Interviewer: The target is a DUF3387 domain-containing protein from Actinomycetes: TLGSAPIKWKPTTHRTSGPNEGGGSAGLERPRLDALTPAWMEEAAAPSKAELAIEGLRTDLLKEATRVTGGNEIRRAQFSERINAVMAKYTNQQLTAAEVIAELVEMAKEVVAEADRGRRFTPPLHDDELMFYDVVAQNEAALDVMGDDVLAQIARDLVATMRRDIKTDWTVREDVKAKLRASIKRLLRKYGYPPDQQPEAIVEVMRQMEAVAPRMAEGQ

The starting nanobody, numbered sequentially along its chain, is: EVQLVESGGGLVQPGGSLRLSCAASGFPVSIYIGGWFRQAPGQEREFVALISEGGSEIDYSDSAKGRFTISRDNAKNTVYLQMNSLKPEDTGVYFCAASTTILVRGGGRRKRYWGQGTQVTVSS

Structure prediction before any mutation:
């Protein structure tokens, strides 16, 4: 048990970023996040292996979640907060090692699927639209009342509004920000977004636009 | 437990000024989005102002714009509302609000917390 590798990992030719596949410990093979089997989970939960397996999963999850979410601050925070919450429950002995591993493996499935999440929509949402979908769908009451299709259309229209109205240095120009804010308000009203949820949605949309605007203003 | 405590309300003449404060405690992190809402007797609670957790995004209702200023001091975990050029129509109970993400399985969900309110009365 002392000095033995607790988990074997196999490199893969899967579409994930190549550096992440090679970033593990030298001489140790850890399963890719898309190759975590029930048999592996059972072995990893053994008392002699569990702590190292959990730390390896946590590290791999944090790294991959950060990479796949990019500039989507809402989605990145959701993953990082879930990981931290599970680790806190482990530290506080509210979850066993086996339960922690199961929770982290479930998150791994979501992280692996993150790159393709937009394809579930018709028409598909590309990354910029997904960022705004996550802002407006963050409130479960809005999602329940309006449904995915309407919220996806709001996200598409928000990206179009941003591209139409953003100007150079808009983040320090109050006249441009005021026009953008008014456009967002009109858009939410057009689709019937719940009025009691609109104030926070507008603030969050503006903040997300500020986060992505440098990329768009530079012509990408 | 999350707690929001408002202060600074009172009676003021038209044209006067008041500064409201909202001290927050019990949040696992700093206040996410801070805000002020108000309610006049017999009316629905209405939005007044919001400020993002870092302070970079601020929005006001049409009635507040130009007269009210929201600000925050994250080191003191406090949000402020400076109210100038007060009018009788501004009379009501002012509620501090804080919006944060509660972690649930499958993602986050936004939740809004409320203070108990502070009375503002604008009367000659």
């Amino acid at each position: 048990t002392l000095g033995s590798a607790p988990i074997k990992w196999k490199p893969t030719t899967h579409r994930t970023s190549g550096p992440n596949e090679g970033g593990g410990s030298a001489g140790l093979e850890r399963p890719r996040l898309d190759a975590l089997t029930p048999a592996w989970m059972e072995e990893a939960a053994a008392p002699s292996k569990a702590e190292l397996a959990i730390e390896g999963l946590r590290t791999d999850l944090l790294k991959e979640a950060t990479r796949v979410t990019g500039g989507n601050e809402i989605r990145r925070a959701q993953f990082s907060e879930r990981i931290n919450a599970v680790m806190a429950k482990y530290t506080n002995q509210q979850l066993t090692a086996a339960e922690v591993i199961a929770e982290l493996v479930e998150m791994a499935k979501e992280v692996v699927a993150e790159a393709d999440r937009g394809r579930r929509f018709t028409p598909p949402l590309h990354d910029d639209e997904l960022m705004f979908y996550d802002v407006v769908a963050q409130n479960e009451a809005a999602l329940d009342v309006m449904g995915d299709d309407v919220l996806a259309q709001i996200a598409r229209d928000l990206v179009a509004t941003m591209r139409r109205d953003i100007k150079t240095d808009w983040t320090v120009r109050e006249d441009v920000k005021a026009k953008l804010r008014a456009s967002i308000k009109r858009l939410l009203r057009k689709y019937g977004y719940p009025p009691d949820q609109q104030p926070e949605a507008i603030v969050e949309v503006m903040r997300q636009m500020e986060a992505v605007a440098p990329r768009m203003a530079e012509g990408q | 437990e999350v707690q929001l405590v408002e202060s600074g309300g009172g009676l003021v003449q038209p044209g006067g000024s008041l500064r409201l404060s909202c001290a927050a405690s019990g949040f696992p992190v700093s206040i996410y989005i801070g805000g002020w809402f108000r309610q006049a007797p017999g009316q629905e609670r209405e939005f007044v102002a919001l400020i993002s957790e870092g302070g970079s995004e601020i929005d006001y209702s049409d009635s507040a714009k130009g007269r009210f200023t929201i600000s925050r001091d994250n080191a003191k975990n406090t949000v402020y509302l400076q109210m100038n050029s007060l009018k009788p129509e501004d009379t009501g109970v002012y509620f501090c609000a804080a919006s944060t993400t509660i972690l649930v399985r499958g993602g986050g969900r936004r939740k809004r917390y409320w203070g108990q309110g502070t009375q503002v009365t604008v009367s000659s």

Designer: Every structure and every effect on binding here is computed, not measured.

Interviewer: What does the binder mutation T101I do?

Designer: T101, in CDR3, hydrogen-bonds to target Q138. The mutant ranks worse than the starting design. Isoleucine only grazes Q138, and binder S99 and R110 stop packing against target E200. The threonine hydroxyl probably suits this polar spot better, and T101 stays.

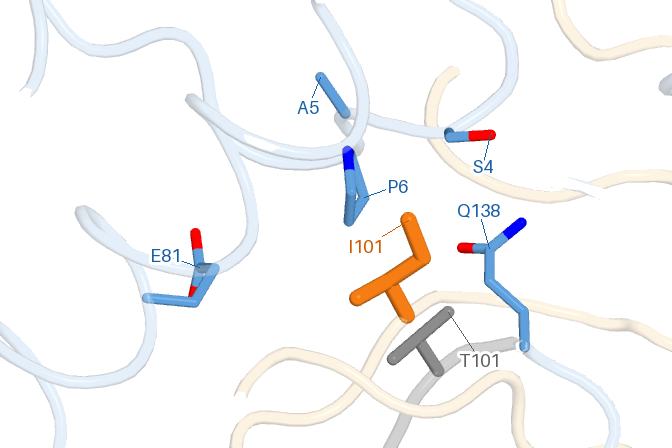
T101I is shown near target E81 and Q138, with the old side chain gray, the new one orange and target residues blue. The close-ups each come from a single predicted structure, whose polar contacts are dashed; the discussion ignores those that don't recur across predictions.

Interviewer: What about Y32R together with G106A?

Designer: Y32, in CDR1, has no consistent partner, and G106, in CDR3, just brushes target R82. The pair is predicted to be beneficial and becomes the best design so far. R32 forms a salt bridge with target E204, despite lying near the positive R207, while A106 makes no lasting contact. Binder V29 gains packing against target E81, although binder E53 and D59 lose salt bridges. The new charge pair may explain the gain, but the two mutations aren't separated.

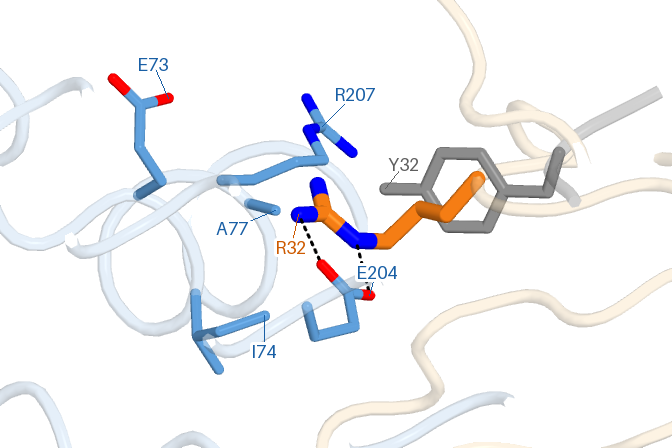
Y32R is shown with target E73, E204 and R207.

Interviewer: Building on that, how do S52T and S99H fare?

Designer: S52, in CDR2, rests against target R207, and S99, in CDR3, hydrogen-bonds to target E200. The calculation disfavors this mutant. T52 adds contact with target V203, and H99 still bonds to E200, but binder T101 loses its packing on target Q78. One or both sites may have little room for larger side chains.

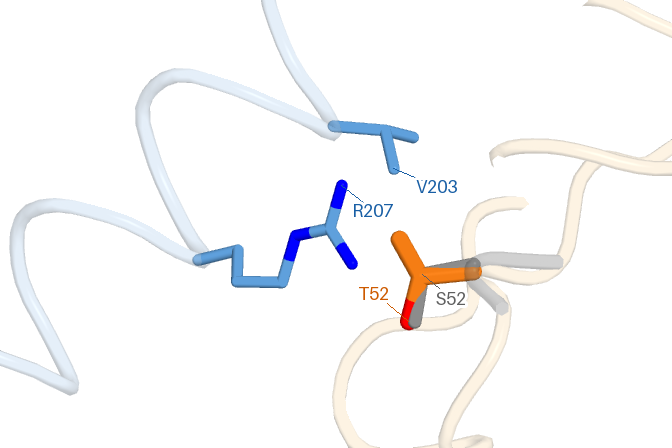
S52T is shown beside target V203 and R207.

Interviewer: And R105K with G108T, both in CDR3?

Designer: R105 pairs with target E106 while lying near the like-charged R82, and the G108 backbone bonds to target Q78. The change is predicted to be neutral and isn't kept. K105 has no stable partner, whereas T108 touches target I74 and bonds to the D134 backbone. The gains and losses may simply cancel.

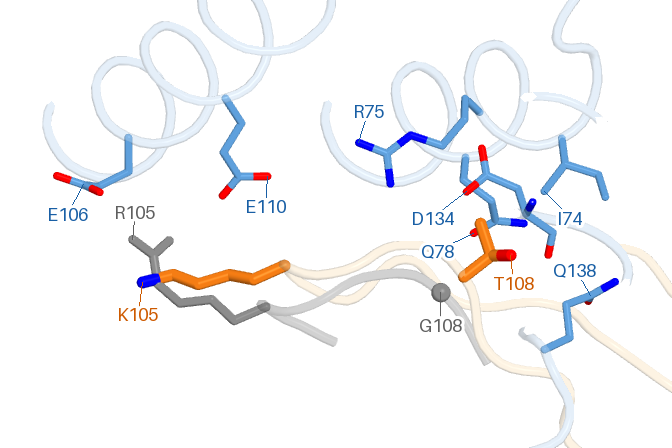
R105K and G108T are shown with target I74, Q78, E106 and D134.

Interviewer: What happens with S56N and R110S?

Designer: S56, in CDR2, lightly touches target K177 and E210. R110, in CDR3, bonds backbone to backbone with target Q138, lies against it and forms a salt bridge with E200. This mutant is a poorer predicted binder. N56 gains a hydrogen bond to target E210, and S110 keeps the backbone link but offers E200 only a hydrogen bond. Losing arginine's reach and charge is a plausible cost, though N56 could contribute.

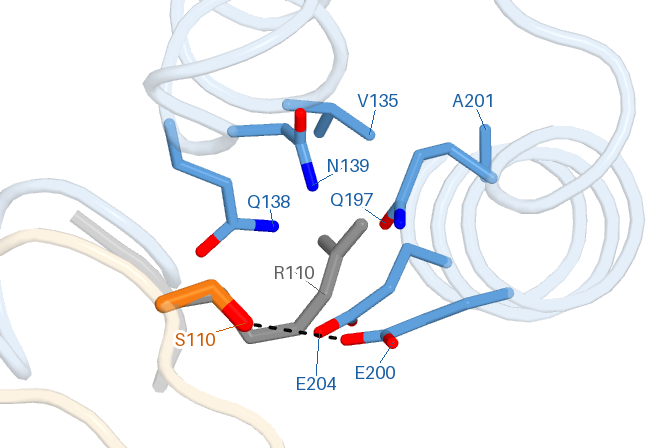
R110S is shown among target Q138, Q197, E200 and E204.

Interviewer: Suppose E57Y is combined with R112D.

Designer: E57, in CDR2, forms salt bridges with target K177 and R181 and lies against M206, R207 and E210. R112, in CDR3, pairs with target E200 and bonds to the D196 backbone. The combination is predicted to be severely damaging. No reliable binding arrangement emerges, so new contacts can't be read. An aspartate facing acidic residues could be repelled, and the tyrosine may fit badly.

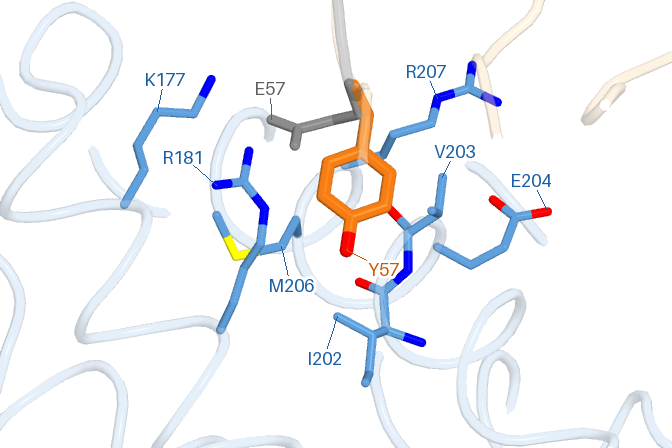
E57Y is laid onto the earlier design's pose, near target K177, R181, M206 and R207.

Interviewer: How does V29R do?

Designer: V29, in CDR1, sits against target E81. The mutant ranks far worse. R29 keeps that contact and even adds a salt bridge to E81, while binder T101 loses packing on target Q78 and binder R109 moves from target E140 to Q138. These contacts don't explain so large a drop, but they show that a new salt bridge guarantees nothing.

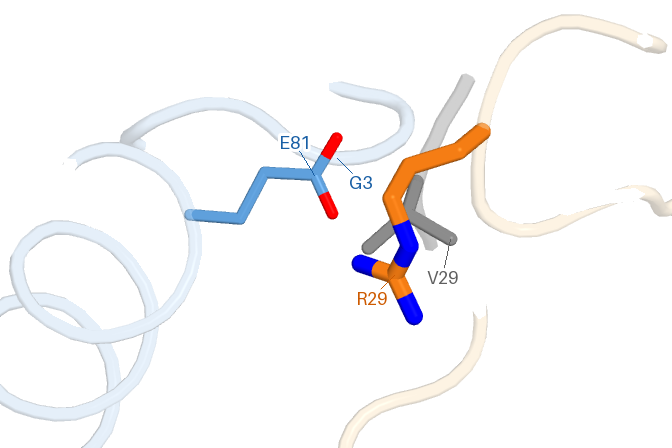
V29R is shown with target G3 and E81.

Interviewer: What does E57Y do alone?

Designer: It again replaces the glutamate that bridges target K177 and R181, and the calculation strongly disfavors it. Y57 lies against target V203, M206 and R207 and hydrogen-bonds to E210 and the M206 backbone. Both salt bridges are gone, and a bulky ring seems a poor substitute here despite its new contacts.

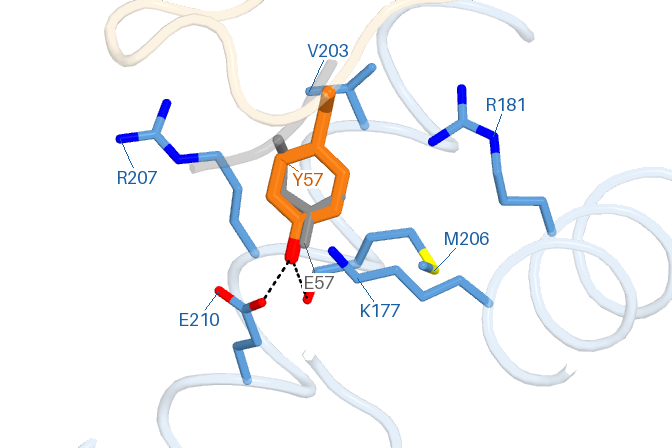
E57Y is shown with target K177, R181, M206, R207 and E210.

Interviewer: And R105S by itself?

Designer: R105 still pairs with target E106, close to R82. Serine is predicted to be tolerated, with no gain, so arginine stays. S105 only skims target R82 and E110. Perhaps removing an attraction and a repulsion together leaves little net change.

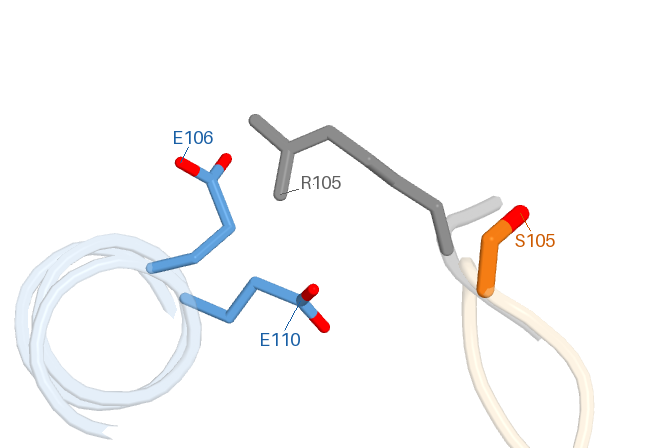
R105S is shown near target E106 and E110.

Interviewer: What comes of L103Y?

Designer: L103, in CDR3, leans on target Q78 and R82. The mutant is a better predicted binder and becomes the best design so far. Y103 covers target A77, Q78 and E81, so the broad ring probably fits this helix face better. Elsewhere, binder T101, R109 and R110 gain polar contacts with target Q138, E140 and Q197, respectively, which suggests that the loop settles more favorably.

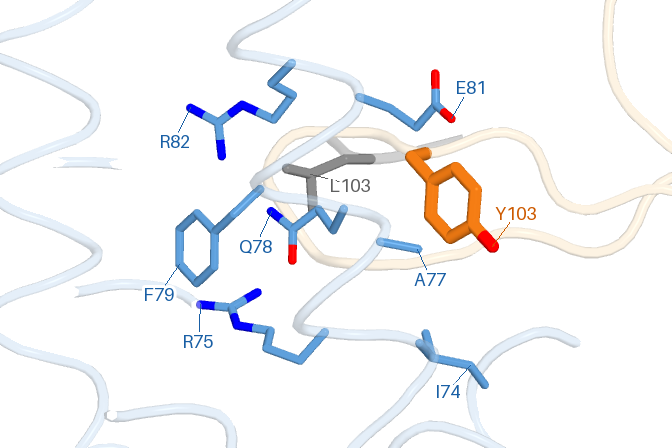
L103Y is shown against target A77, Q78, E81 and R82.

Interviewer: What if Y103L is paired with V104P?

Designer: Y103 has those helix contacts, while V104 scarcely reaches target Q78. The pair is predicted to be deleterious. L103 retains only target E81, and P104 meets R82. The hydrogen bonds that accompanied tyrosine, to target Q138 and Q197, disappear. That fits the advantage of tyrosine over leucine, though proline's own effect is unknown.

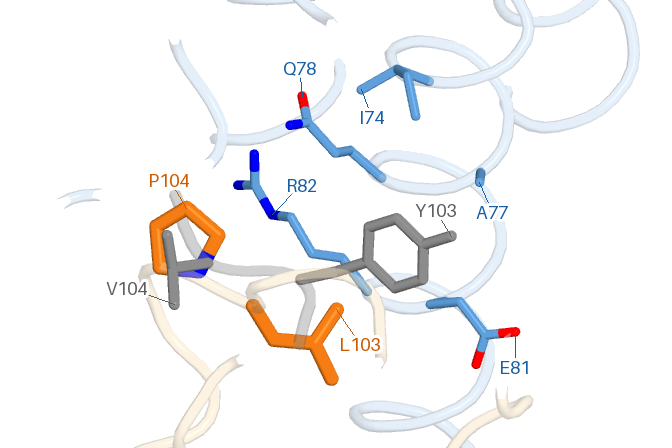
Y103L and V104P are shown with target A77, Q78, E81 and R82.

Interviewer: How about S52D?

Designer: S52 rests against target R207. With aspartate, the design is a much poorer predicted binder. D52 makes only glancing contact with target V203 and R207, forming no salt bridge, and binder R32 loses one it has acquired with target E73. As with threonine, the site may not accommodate more than serine, and a partly buried charge could add to the cost.

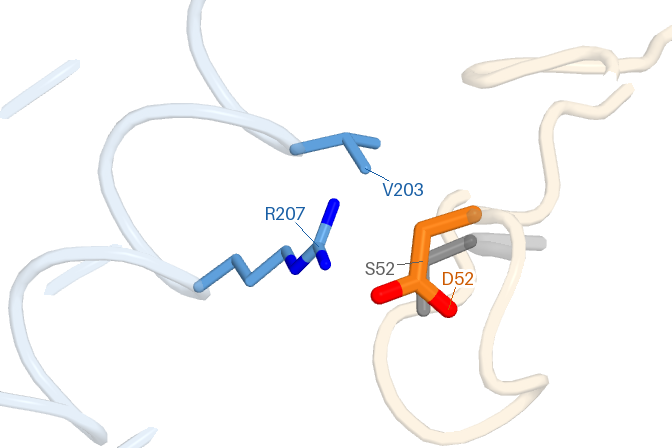
S52D is shown beside target V203 and R207.

Interviewer: What do R105D and R110T do together?

Designer: R105 lies near target R82. R110 has its backbone link to target Q138, packs against Q138 and E200, and bonds to Q197. This mutant ranks far worse. The binder shifts, D105 finds no steady partner, and T110 holds Q138 but loses E200 and Q197. Shortening residue 110 again looks costly, although the aspartate may share the blame.

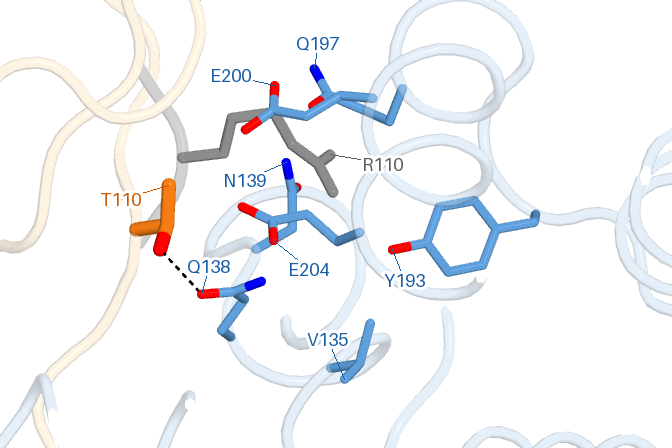
R110T is shown with target Q138, Q197 and E200.

Interviewer: And R32Y with E57Y?

Designer: R32 forms salt bridges with target E73 and E204, as E57 does with target K177 and R181. The mutant is heavily disfavored by the calculation, which cannot place it on the target with confidence. E57Y is very costly alone, so this says little about reverting position 32.

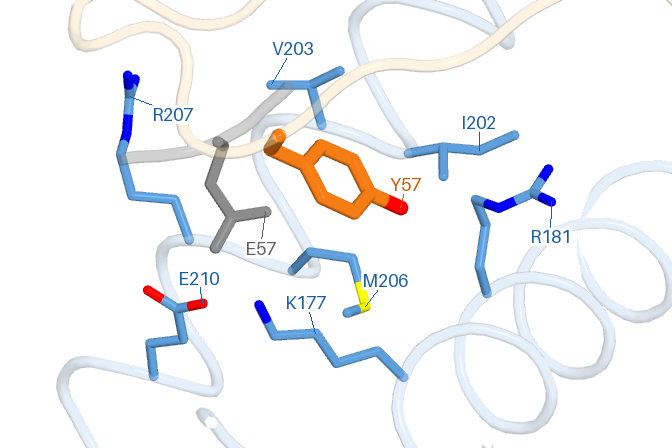
E57Y is shown among target K177, R181, V203 and R207.

Interviewer: What about G108S and R109G?

Designer: G108 now brushes target A137 and Q138, and R109 pairs with target E140. The mutant ranks worse. S108 and G109 make only faint contacts, the salt bridge is gone, and binder R110 loses its bond to target Q197. Lost charge pairing or altered loop flexibility could be responsible.

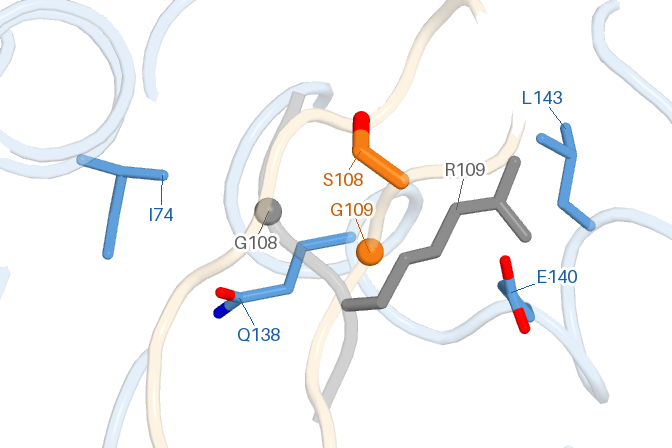
G108S and R109G are shown with target I74, Q138, E140 and L143.

Interviewer: How do E57L and R112Q compare with the best design so far?

Designer: E57 bridges target K177 and R181, while R112 holds target E200 and the D196 backbone. The mutant ranks about the same and isn't carried forward. The binder repositions, with L57 against target V203 and R207, and Q112 bonded to Q197 and the D196 backbone. Binder F37 picks up target D196 and P199. New packing may offset the lost salt bridges, which suggests that tyrosine's problem at 57 involves shape as well as charge.

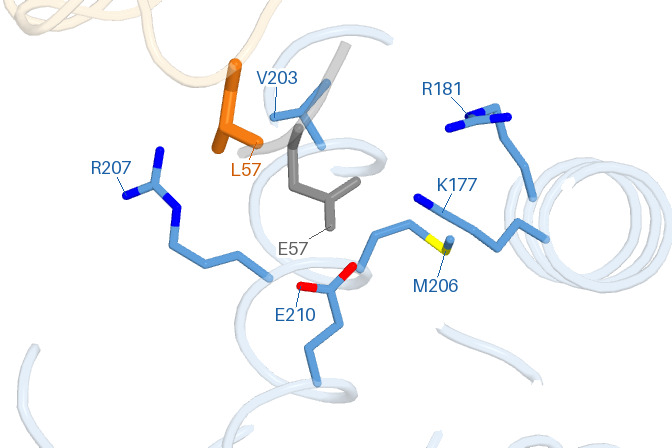
E57L is shown with target K177, R181, V203 and R207.

Interviewer: What happens with R105K and G108A?

Designer: R105 sits near the positive target R82, and G108 grazes target A137 and Q138. The pair is predicted to be advantageous and is kept. K105 packs against target R82 and E110, and its backbone bonds to Q78, while A108 makes only light contacts. Binder R110 and R112 gain salt bridges to target E200 and D196, respectively, though binder R109 loses its bridge to E140. The loop probably sits better as a whole. Lysine was neutral alongside G108T in an earlier design, so neither mutation earns sole credit.

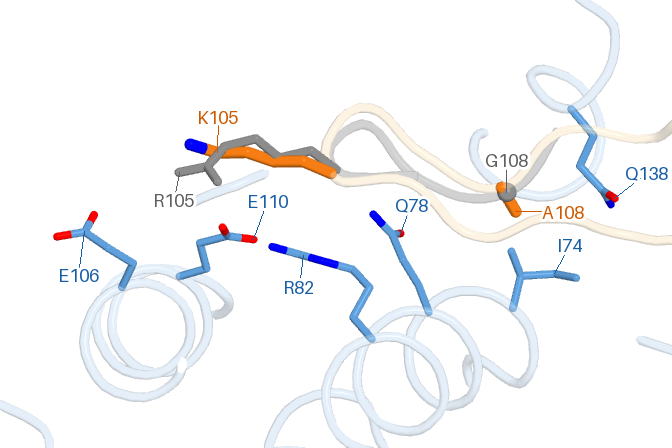
R105K and G108A are shown with target I74, Q78, R82, E110 and Q138.

Interviewer: Which design is best overall?

Designer: The one carrying Y32R, L103Y, R105K, G106A and G108A. It is a far better predicted binder than the start, with a confidently modelled interface. Its sequence is: EVQLVESGGGLVQPGGSLRLSCAASGFPVSIRIGGWFRQAPGQEREFVALISEGGSEIDYSDSAKGRFTISRDNAKNTVYLQMNSLKPEDTGVYFCAASTTIYVKAGARRKRYWGQGTQVTVSS

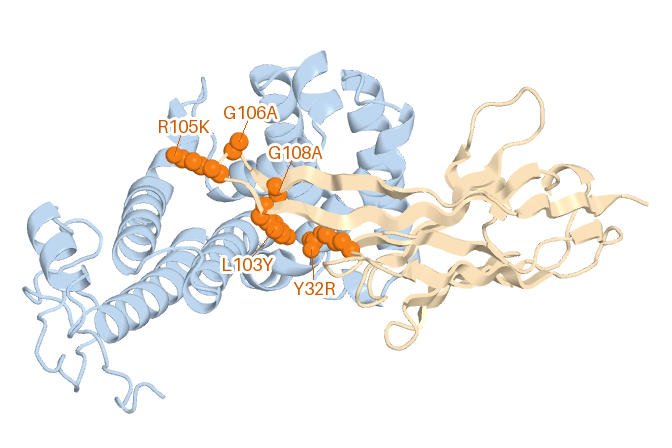
The final complex is shown with the target pale blue, the binder pale orange and side chains that differ from the start as orange spheres.

Interviewer: So what does this target want from a binder?

Designer: The predictions favor arginines at binder positions 32, 110 and 112, facing the target's acidic E204, E200 and D196, with binder S99 also bonding to E200. Beside them, the binder's hydrophobic I33, F47 and L50 cover the helix around target P199 and V203. Binder E57 and D59 supply negative charge to the patch formed by target K177 and R181, although leucine at 57 is tolerated together with glutamine at 112.

Against the helix bearing target Q78, they favor tyrosine at binder 103, along with the pairing of lysine at 105 and alanine at 108. Small polar residues suit binder positions 52 and 101.

They argue against tyrosine at 57, aspartate at 52, arginine at 29 and isoleucine at 101. Shortening binder R109 or R110 also looks unfavorable, though that evidence comes only from paired mutations.